Student: The target is flavodoxin from Bacillota: MKIAIRYYSKTGNTKKLADAISKVTGVPAETVDQPLTEPVDILFLGSSVYAAGVDDAVKRFVTALNKENVKKVVNFSTAALLSSTYNQIKKLLEPKQILLAEQEFHCRGSFKIMHKGRPSEEDLKAVQEFARSITGSTAG

The starting minibinder is: GEEGLTPAQRLLVRAFYRMVALIEDPGVSPAEIIAAADEQLRHIPDDEEEWQEALRSVREYFERQ

Here is the predicted structure of the unmutated complex.
């Protein structure tokens, strides 16, 4: 099974989730400005909603994907006001006919004095359990 | 918690979590969310630039829904 992790994180919240997934999958977490170097079975795609939707860097990365280089996308995200980036990523992937898993992970991310401490240690443990369930890995 | 917050910070926290609750309620329409964001923008001090940007991004998102 070939796995990749790509993320965008303006304030570090989504990076914490990406690093937690990296720890349990053994795959390096890289930013979306790093293209895929080989076809993958699972792409963990991480984004955040902080301002006006997902960042243009995420949109450009998704534009370069096709069903020959990614079998399935699995979304993860942090958000301040919205709950998840899932629906925005779904809309970007639909015209490409790339499979987006129905299972996704999201949690709060700190914003000013709100959501203080998020992602928390509990959030990091939860995203690790999520990543294990997606990969079927107990051999980890 | 609100411990150690100024009155202005407490108002900001309450306004923030009110928006979260509206956005998460499936019975609240996009138009209602936009109206709530606009009401907040009329009352938020000009020096809360990050909060104002967040409210404008909510408007933009729900306008496209």
């Amino acid at each position: 099974m070939k796995i990749a992790i790509r993320y965008y994180s303006k304030t570090g919240n989504t990076k914490k989730l990406a690093d937690a997934i990296s720890k349990v999958t053994g795959v390096p977490a890289e930013t979306v400005d790093q293209p895929l170097t080989e076809p993958v079975d699972i792409l963990f795609l991480g984004s955040s909603v902080y301002a006006a939707g997902v960042d243009d860097a995420v949109k450009r990365f998704v534009t370069a994907l096709n069903k020959e280089n990614v079998k399935k996308v699995v979304n993860f995200s942090t958000a301040a006001l919205l709950s998840s980036t899932y629906n925005q990523i779904k809309k970007l992937l639909e015209p490409k006919q790339i499979l987006l898993a129905e299972q996704e992970f999201h949690c709060r991310g700190s914003f000013k004095i709100m959501h203080k401490g998020r992602p928390s240690e509990e959030d990091l443990k939860a995203v690790q359990e999520f990543a294990r369930s997606i990969t079927g890995s107990t051999a980890g | 918690g609100e411990e150690g917050l100024t009155p202005a910070q407490r108002l900001l926290v309450r306004a923030f979590y009110r928006m979260v609750a509206l956005i998460e309620d499936p019975g609240v329409s996009p138009a209602e969310i936009i109206a709530a964001a606009d009401e907040q923008l009329r009352h938020i001090p000009d020096d809360e630039e990050e909060w104002q940007e967040a409210l404008r991004s909510v408007r933009e998102y729900f306008e496209r829904q």

None of these binders has been made or tested, so every structure and binding effect is a prediction.

With methionine in place of the binder's Leu5, leucine in place of Gln9 and arginine in place of Phe16, would it be expected to hold the target more firmly?

Tutor: No, far less firmly. Phe16, on the binder's first helix, nestles among the target's Ala80, Leu81, Phe111, Met114 and His115, while Gln9 and, faintly, Leu5 touch target Ile113. The candidate has no reliable placement on the target. Burying a charge in that largely greasy pocket is a plausible cause, though the changes cannot be separated.

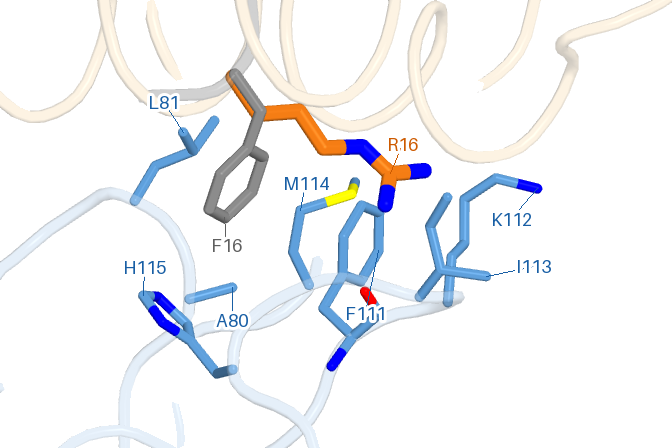
Arginine (orange) in place of Phe16 (gray), overlaid on the earlier pose, with target residues including Leu81, Phe111 and His115 in blue. Here and below, any dashes link polar atoms that lie close in one sampled model; the description keeps to bonds found in a majority of the models.

Student: Would valine in place of Glu50, with isoleucine in place of Ala54, be expected to raise or lower binding?

Tutor: Lower it, most likely. Glu50, on the third helix, forms a salt bridge with target Lys112, and Ala54 grazes target Tyr50, Leu81 and Phe111. The new contacts are uncertain, but valine cannot pair with a charge, and isoleucine may be too bulky.

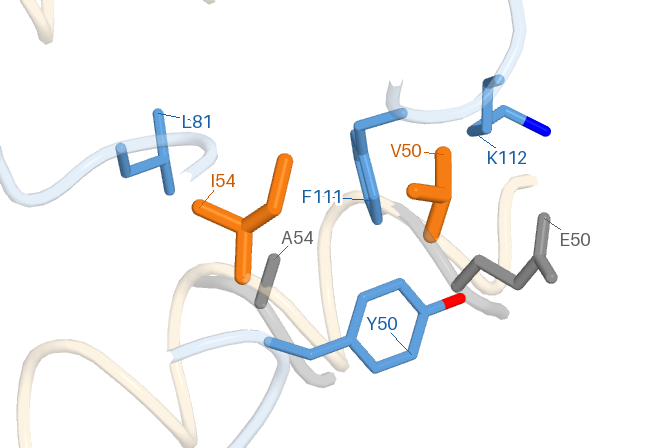
Valine in place of Glu50 and isoleucine in place of Ala54, overlaid on the earlier pose beside target Tyr50, Leu81, Phe111 and Lys112.

Student: Does leucine in place of Ala54, alone, favour binding or disfavour it?

Tutor: It is predicted to disfavour it. Leucine presses against target Tyr50, Ala51, Leu81 and Phe111, but binder Leu12 loses target Met114, and binder Trp51 loses target Leu81. The larger side chain seems to gain its contacts by disturbing the fit elsewhere.

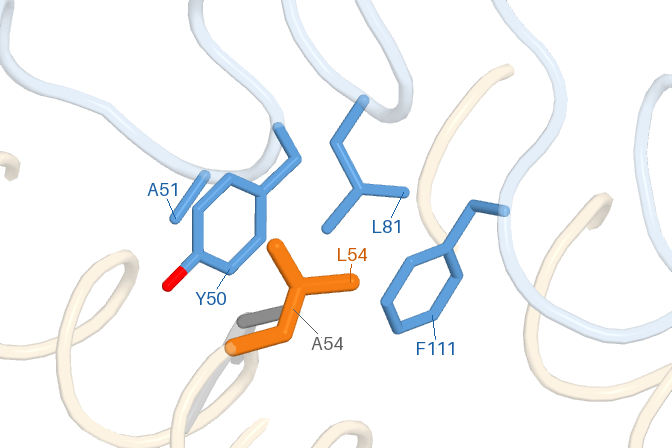
Leucine in place of Ala54, with target Tyr50, Ala51, Leu81 and Phe111.

Student: Is the predicted effect of lysine in place of Val20 on affinity positive, negative or null?

Tutor: About null, so it is not kept. Val20, on the first helix, rests against target Leu81, whereas lysine sits near the similarly charged target Arg108. Binder Tyr17 also loses its hydrogen bonding to target His115. A new contact between binder Glu50 and target Phe111 may compensate, but the contacts do not fully explain the tolerance.

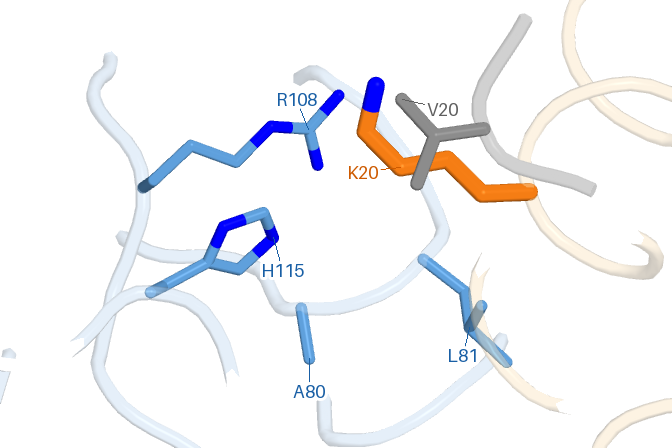
Lysine in place of Val20, with target Ala80, Leu81, Arg108 and His115.

Student: Which way does modelled binding move with valine in place of Ile23, asparagine in place of Pro30 and alanine in place of Glu60?

Tutor: Downward. Ile23, on the first helix, lies against target Leu81 and Leu82, while the shorter valine only brushes Leu82. Binder Leu12 also loses target Met114. Positions 30 and 60 make no lasting target contact before or after, so lost hydrophobic packing is my suspicion, though an effect on the binder's fold is possible.

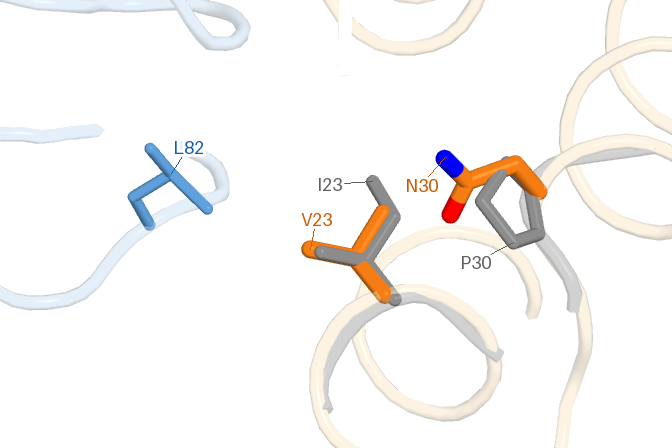
Valine in place of Ile23 and asparagine in place of Pro30, with target Leu82 and the old binder overlaid on the new pose.

Student: How would you summarise threonine in place of Trp51 together with leucine in place of Ala54?

Tutor: Greatly reduced predicted binding, with no dependable bound arrangement. Trp51, on the third helix, covers target Leu81 and Phe111 in the starting design. This candidate fares worse than leucine at 54 alone, suggesting that small, polar threonine does additional harm in this combination.

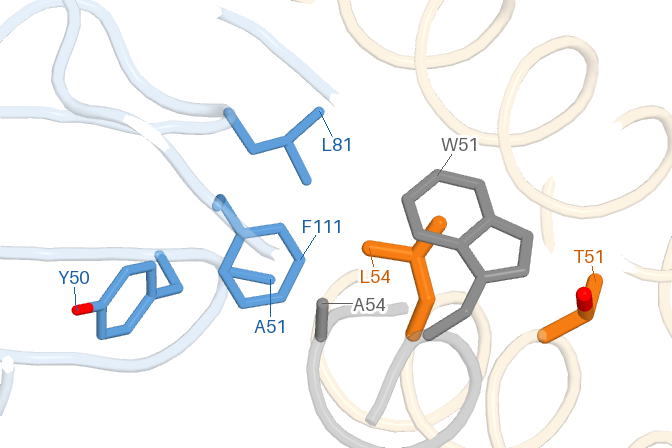
Threonine in place of Trp51 and leucine in place of Ala54, with target Tyr50, Ala51, Leu81 and Phe111.

Student: With arginine in place of Glu60, would the binder be expected to hold on more firmly?

Tutor: No, about as firmly as before. Neither side chain at this third-helix position steadily touches the target, which probably explains why reversing the charge matters so little. Glu60 stays.

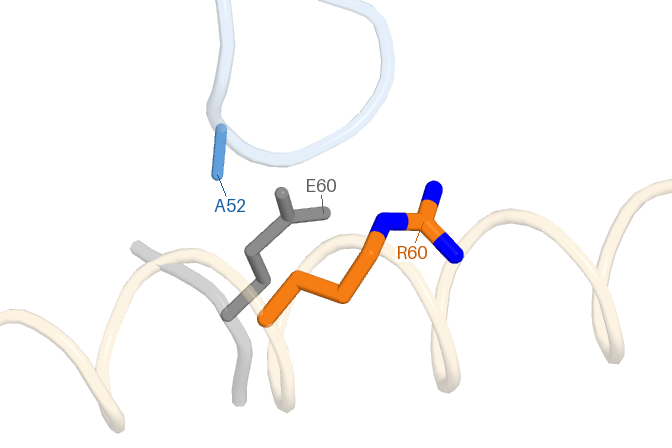
Arginine in place of Glu60, with target Ala52.

Student: Would tryptophan in place of Phe16, with aspartate in place of Ser57, raise or lower predicted binding?

Tutor: Lower it, and by a lot; no trustworthy complex emerges. Tryptophan may overfill the pocket that Phe16 occupies. Ser57, on the third helix, sits against target Ala51 and Ala52, whose side chains offer aspartate no charge partner. Either change could be responsible.

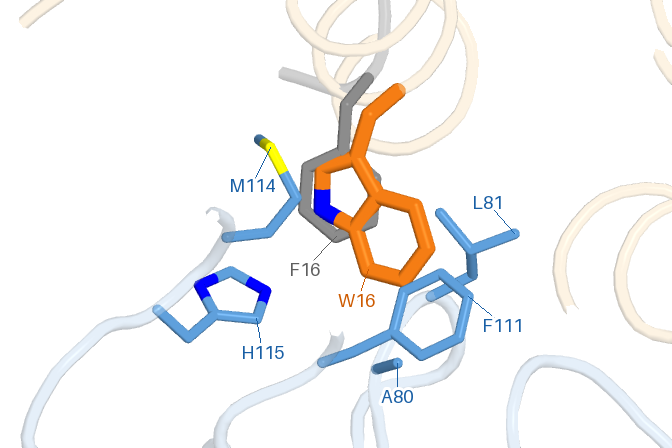
Tryptophan in place of Phe16, with target Ala80, Leu81, Phe111, Met114 and His115.

Student: Does leucine in place of Tyr17 favour binding or disfavour it?

Tutor: Disfavours it, by the prediction. Tyr17, on the first helix, leans on target Met114 and His115 and hydrogen-bonds to the latter's backbone and side chain. Leucine's side chain cannot make such bonds, which may be why this candidate finds no clear position on the target.

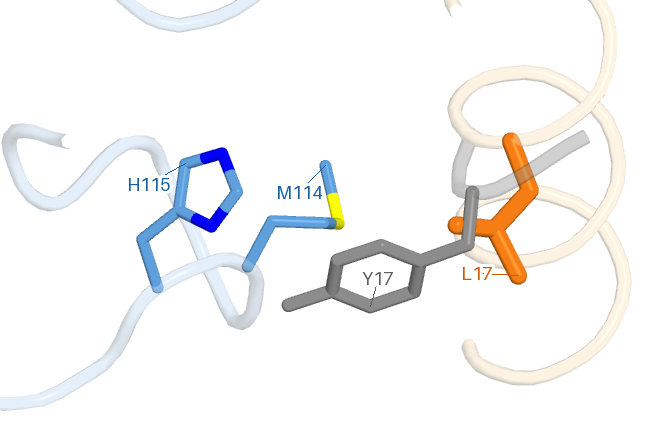
Leucine in place of Tyr17, with target Met114 and His115.

Student: Is the computed effect of isoleucine in place of Trp51 positive, negative or null?

Tutor: Positive, and this becomes the best design so far. Where tryptophan meets target Leu81 and Phe111, isoleucine meets target Met114. Binder Glu50 now reaches target Phe111 and binder Val58 reaches target Leu82, although binder Leu12 loses Met114 and binder Tyr17 loses its bond to the target's His115 side chain. A compact residue that remains hydrophobic, unlike threonine, may let the third helix settle better.

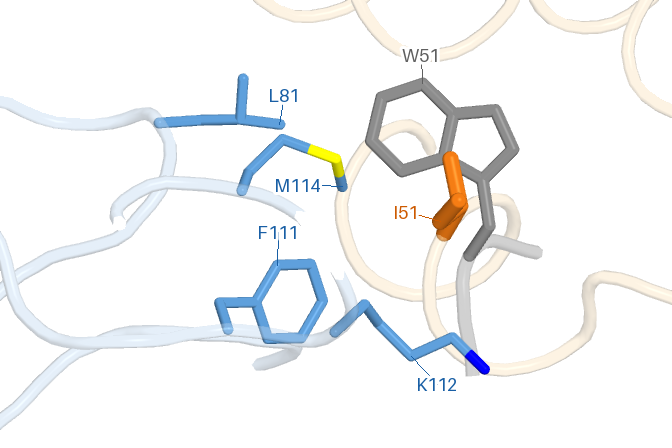
Isoleucine in place of Trp51, with target Leu81, Phe111, Lys112 and Met114.

Student: Building on that, which way does binding go with arginine in place of Leu11 and histidine in place of Phe16?

Tutor: Upward in the prediction, and both changes are kept. Position 11 has no steady hold on the target either way. His16 gives up target Phe111 but keeps the rest of the pocket, adding hydrogen bonds to the target's Ala80 backbone and His115. Binder Tyr17 regains its bond to His115 while losing target Met114. Histidine plausibly suits the pocket by offering a modest ring with polar atoms, though this candidate does not isolate it.

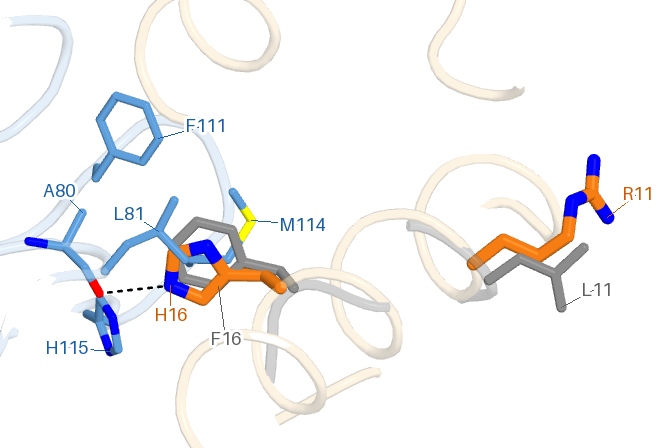
Histidine in place of Phe16 and arginine in place of Leu11, with target residues including Ala80 and His115.

Student: What is the consequence of leucine in place of Val13, phenylalanine in place of His16 and serine in place of Val58?

Tutor: Sharply reduced predicted binding, and no convincing docked structure. In the best design so far, Val13 touches target Ile113 and Met114, and Val58 touches target Leu81 and Leu82. Leucine may crowd the former patch, serine may cover the latter poorly, and phenylalanine cannot make histidine's hydrogen bonds. Their shares of the loss are unknown.

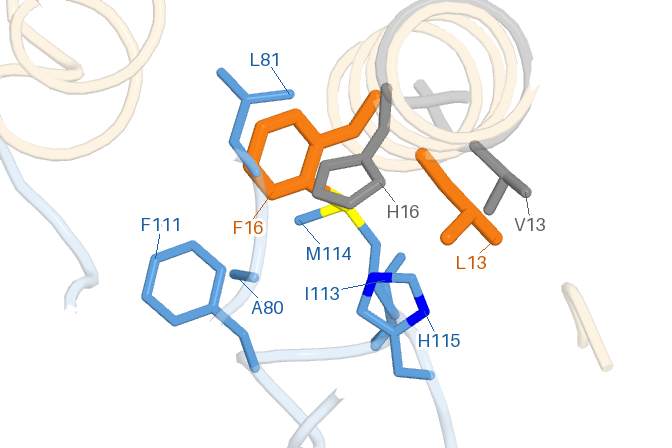
Phenylalanine in place of His16 and leucine in place of Val13, with target residues including Ala80, Ile113, Met114 and His115.

Student: Would aspartate in place of Glu50 and methionine in place of Glu53 give a firmer predicted hold?

Tutor: No, about the same, and neither is kept. Aspartate preserves the packing against target Phe111 and Lys112 and the salt bridge to the latter. Methionine touches target Ala51 as Glu53 does. The salt bridge from binder Glu48 to Lys112 disappears, with little apparent net cost.

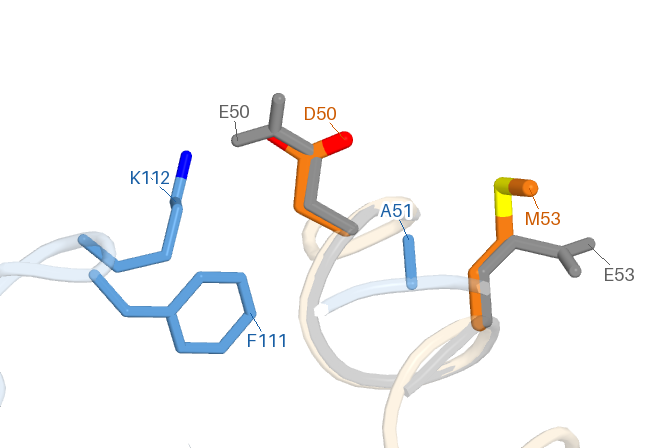
Aspartate in place of Glu50 and methionine in place of Glu53, with target Ala51, Phe111 and Lys112.

Student: Would tyrosine in place of Leu55, alanine in place of Glu60 and glutamine in place of Arg64 be expected to raise or lower binding?

Tutor: Raise it, most likely, and all three third-helix changes are carried forward. Tyrosine rests on target Leu81, which Leu55 hardly reaches. Glutamine removes a positive charge near target Lys91, while position 60 still makes no lasting contact. Binder Met19 also gains target Leu81, and binder Val20 gains target Arg108. Fuller packing and less repulsion could both contribute.

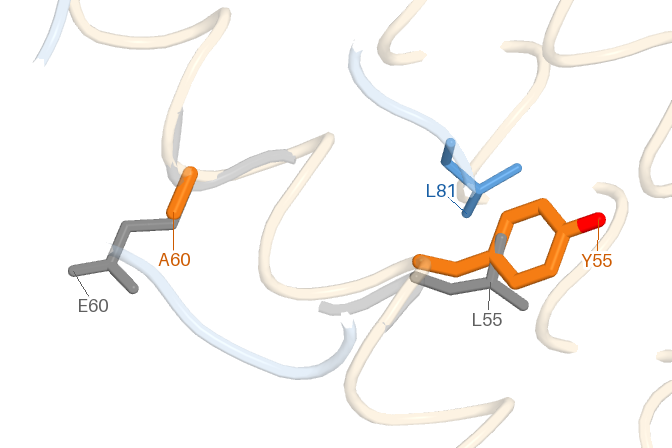
Tyrosine in place of Leu55 and alanine in place of Glu60, with target Leu81.

Student: Does valine in place of Ala54 favour binding or disfavour it?

Tutor: It is predicted to disfavour it strongly. Ala54 now sits against target Phe111, and valine adds target Tyr50, Ala51 and Leu81, so the contacts alone do not explain the drop. Crowding would fit the leucine and isoleucine candidates too, and valine is also less comfortable in a helix than alanine.

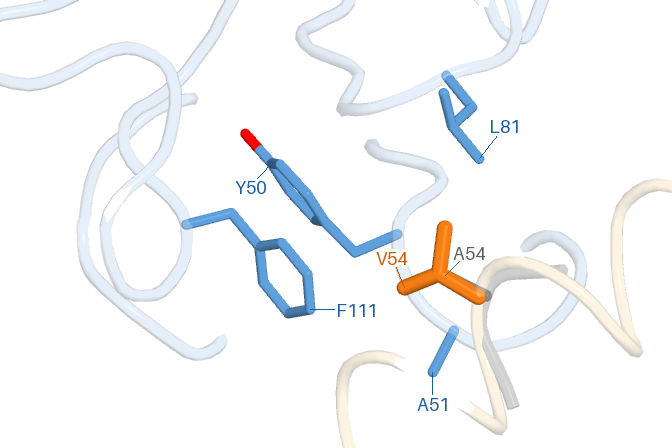
Valine in place of Ala54, with target Tyr50, Ala51, Leu81 and Phe111.

Student: Is the modelled effect of phenylalanine in place of His16, with alanine in place of Leu41, positive, negative or null?

Tutor: Strongly negative. Phenylalanine recovers target Phe111 but forfeits the hydrogen bonds to target Ala80 and His115. Binder Tyr17 and Ser57 gain target Met114 and Ala51 respectively, while binder Val20 and Val58 lose target Arg108 and Leu82. This fits a preference for histidine, but shrinking Leu41 on the second helix, which has no steady target contact, might also weaken the fold.

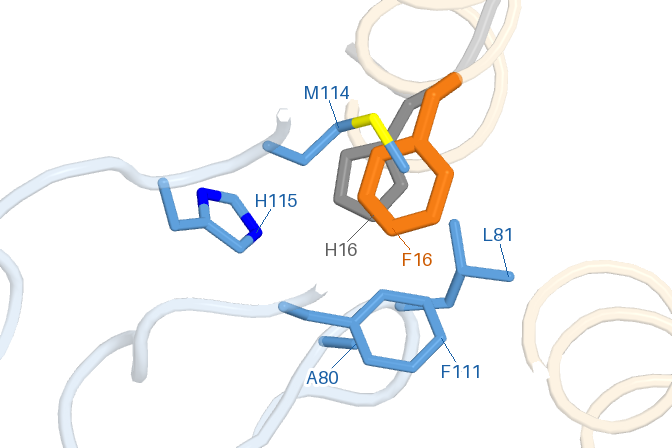
Phenylalanine in place of His16, with target Ala80, Leu81, Phe111, Met114 and His115.

Student: Which design comes out best overall?

Tutor: The one carrying Arg11, His16, Ile51, Tyr55, Ala60 and Gln64. It is predicted to bind far better than the start, with a confidently modelled interface: GEEGLTPAQRRLVRAHYRMVALIEDPGVSPAEIIAAADEQLRHIPDDEEEIQEAYRSVRAYFEQQ

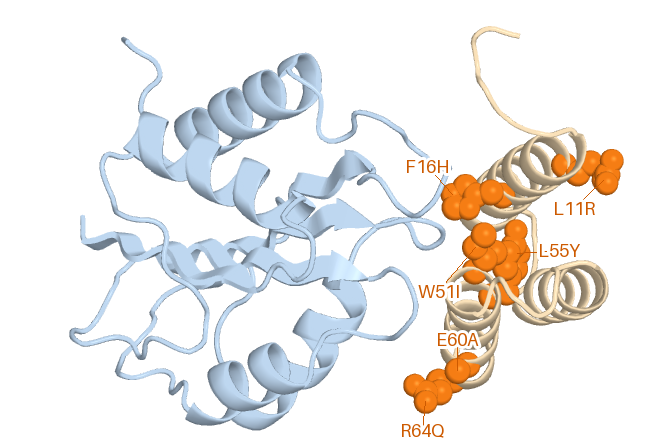
The final complex, with the target pale blue, the binder pale orange and the side chains that differ from the start as orange spheres.

Student: What does this target want from a binder?

Tutor: The predictions favour hydrophobic cover for target Leu81 and Leu82, supplied by binder Met19, Val20, Ile23, Tyr55, Val58, Tyr61 and Phe62. Against target Met114, they favour compact hydrophobic residues such as binder Val13 and Ile51.

Polar groups belong where they have partners. The best designs put histidine at binder position 16, bonding to target Ala80 and His115, although that change never appears alone, and keep Tyr17 beside it. Acidic binder residues face target Arg108 from position 24 and target Lys112 from 48 and 50, while a neutral residue at 64 may suit target Lys91.

The predictions argue against anything larger than alanine at binder position 54, and against leucine at 17. With less certainty, since the changes come in groups, they also discourage arginine or tryptophan at 16, a shorter side chain at 23, aspartate at 57, and small polar residues at 51 or 58.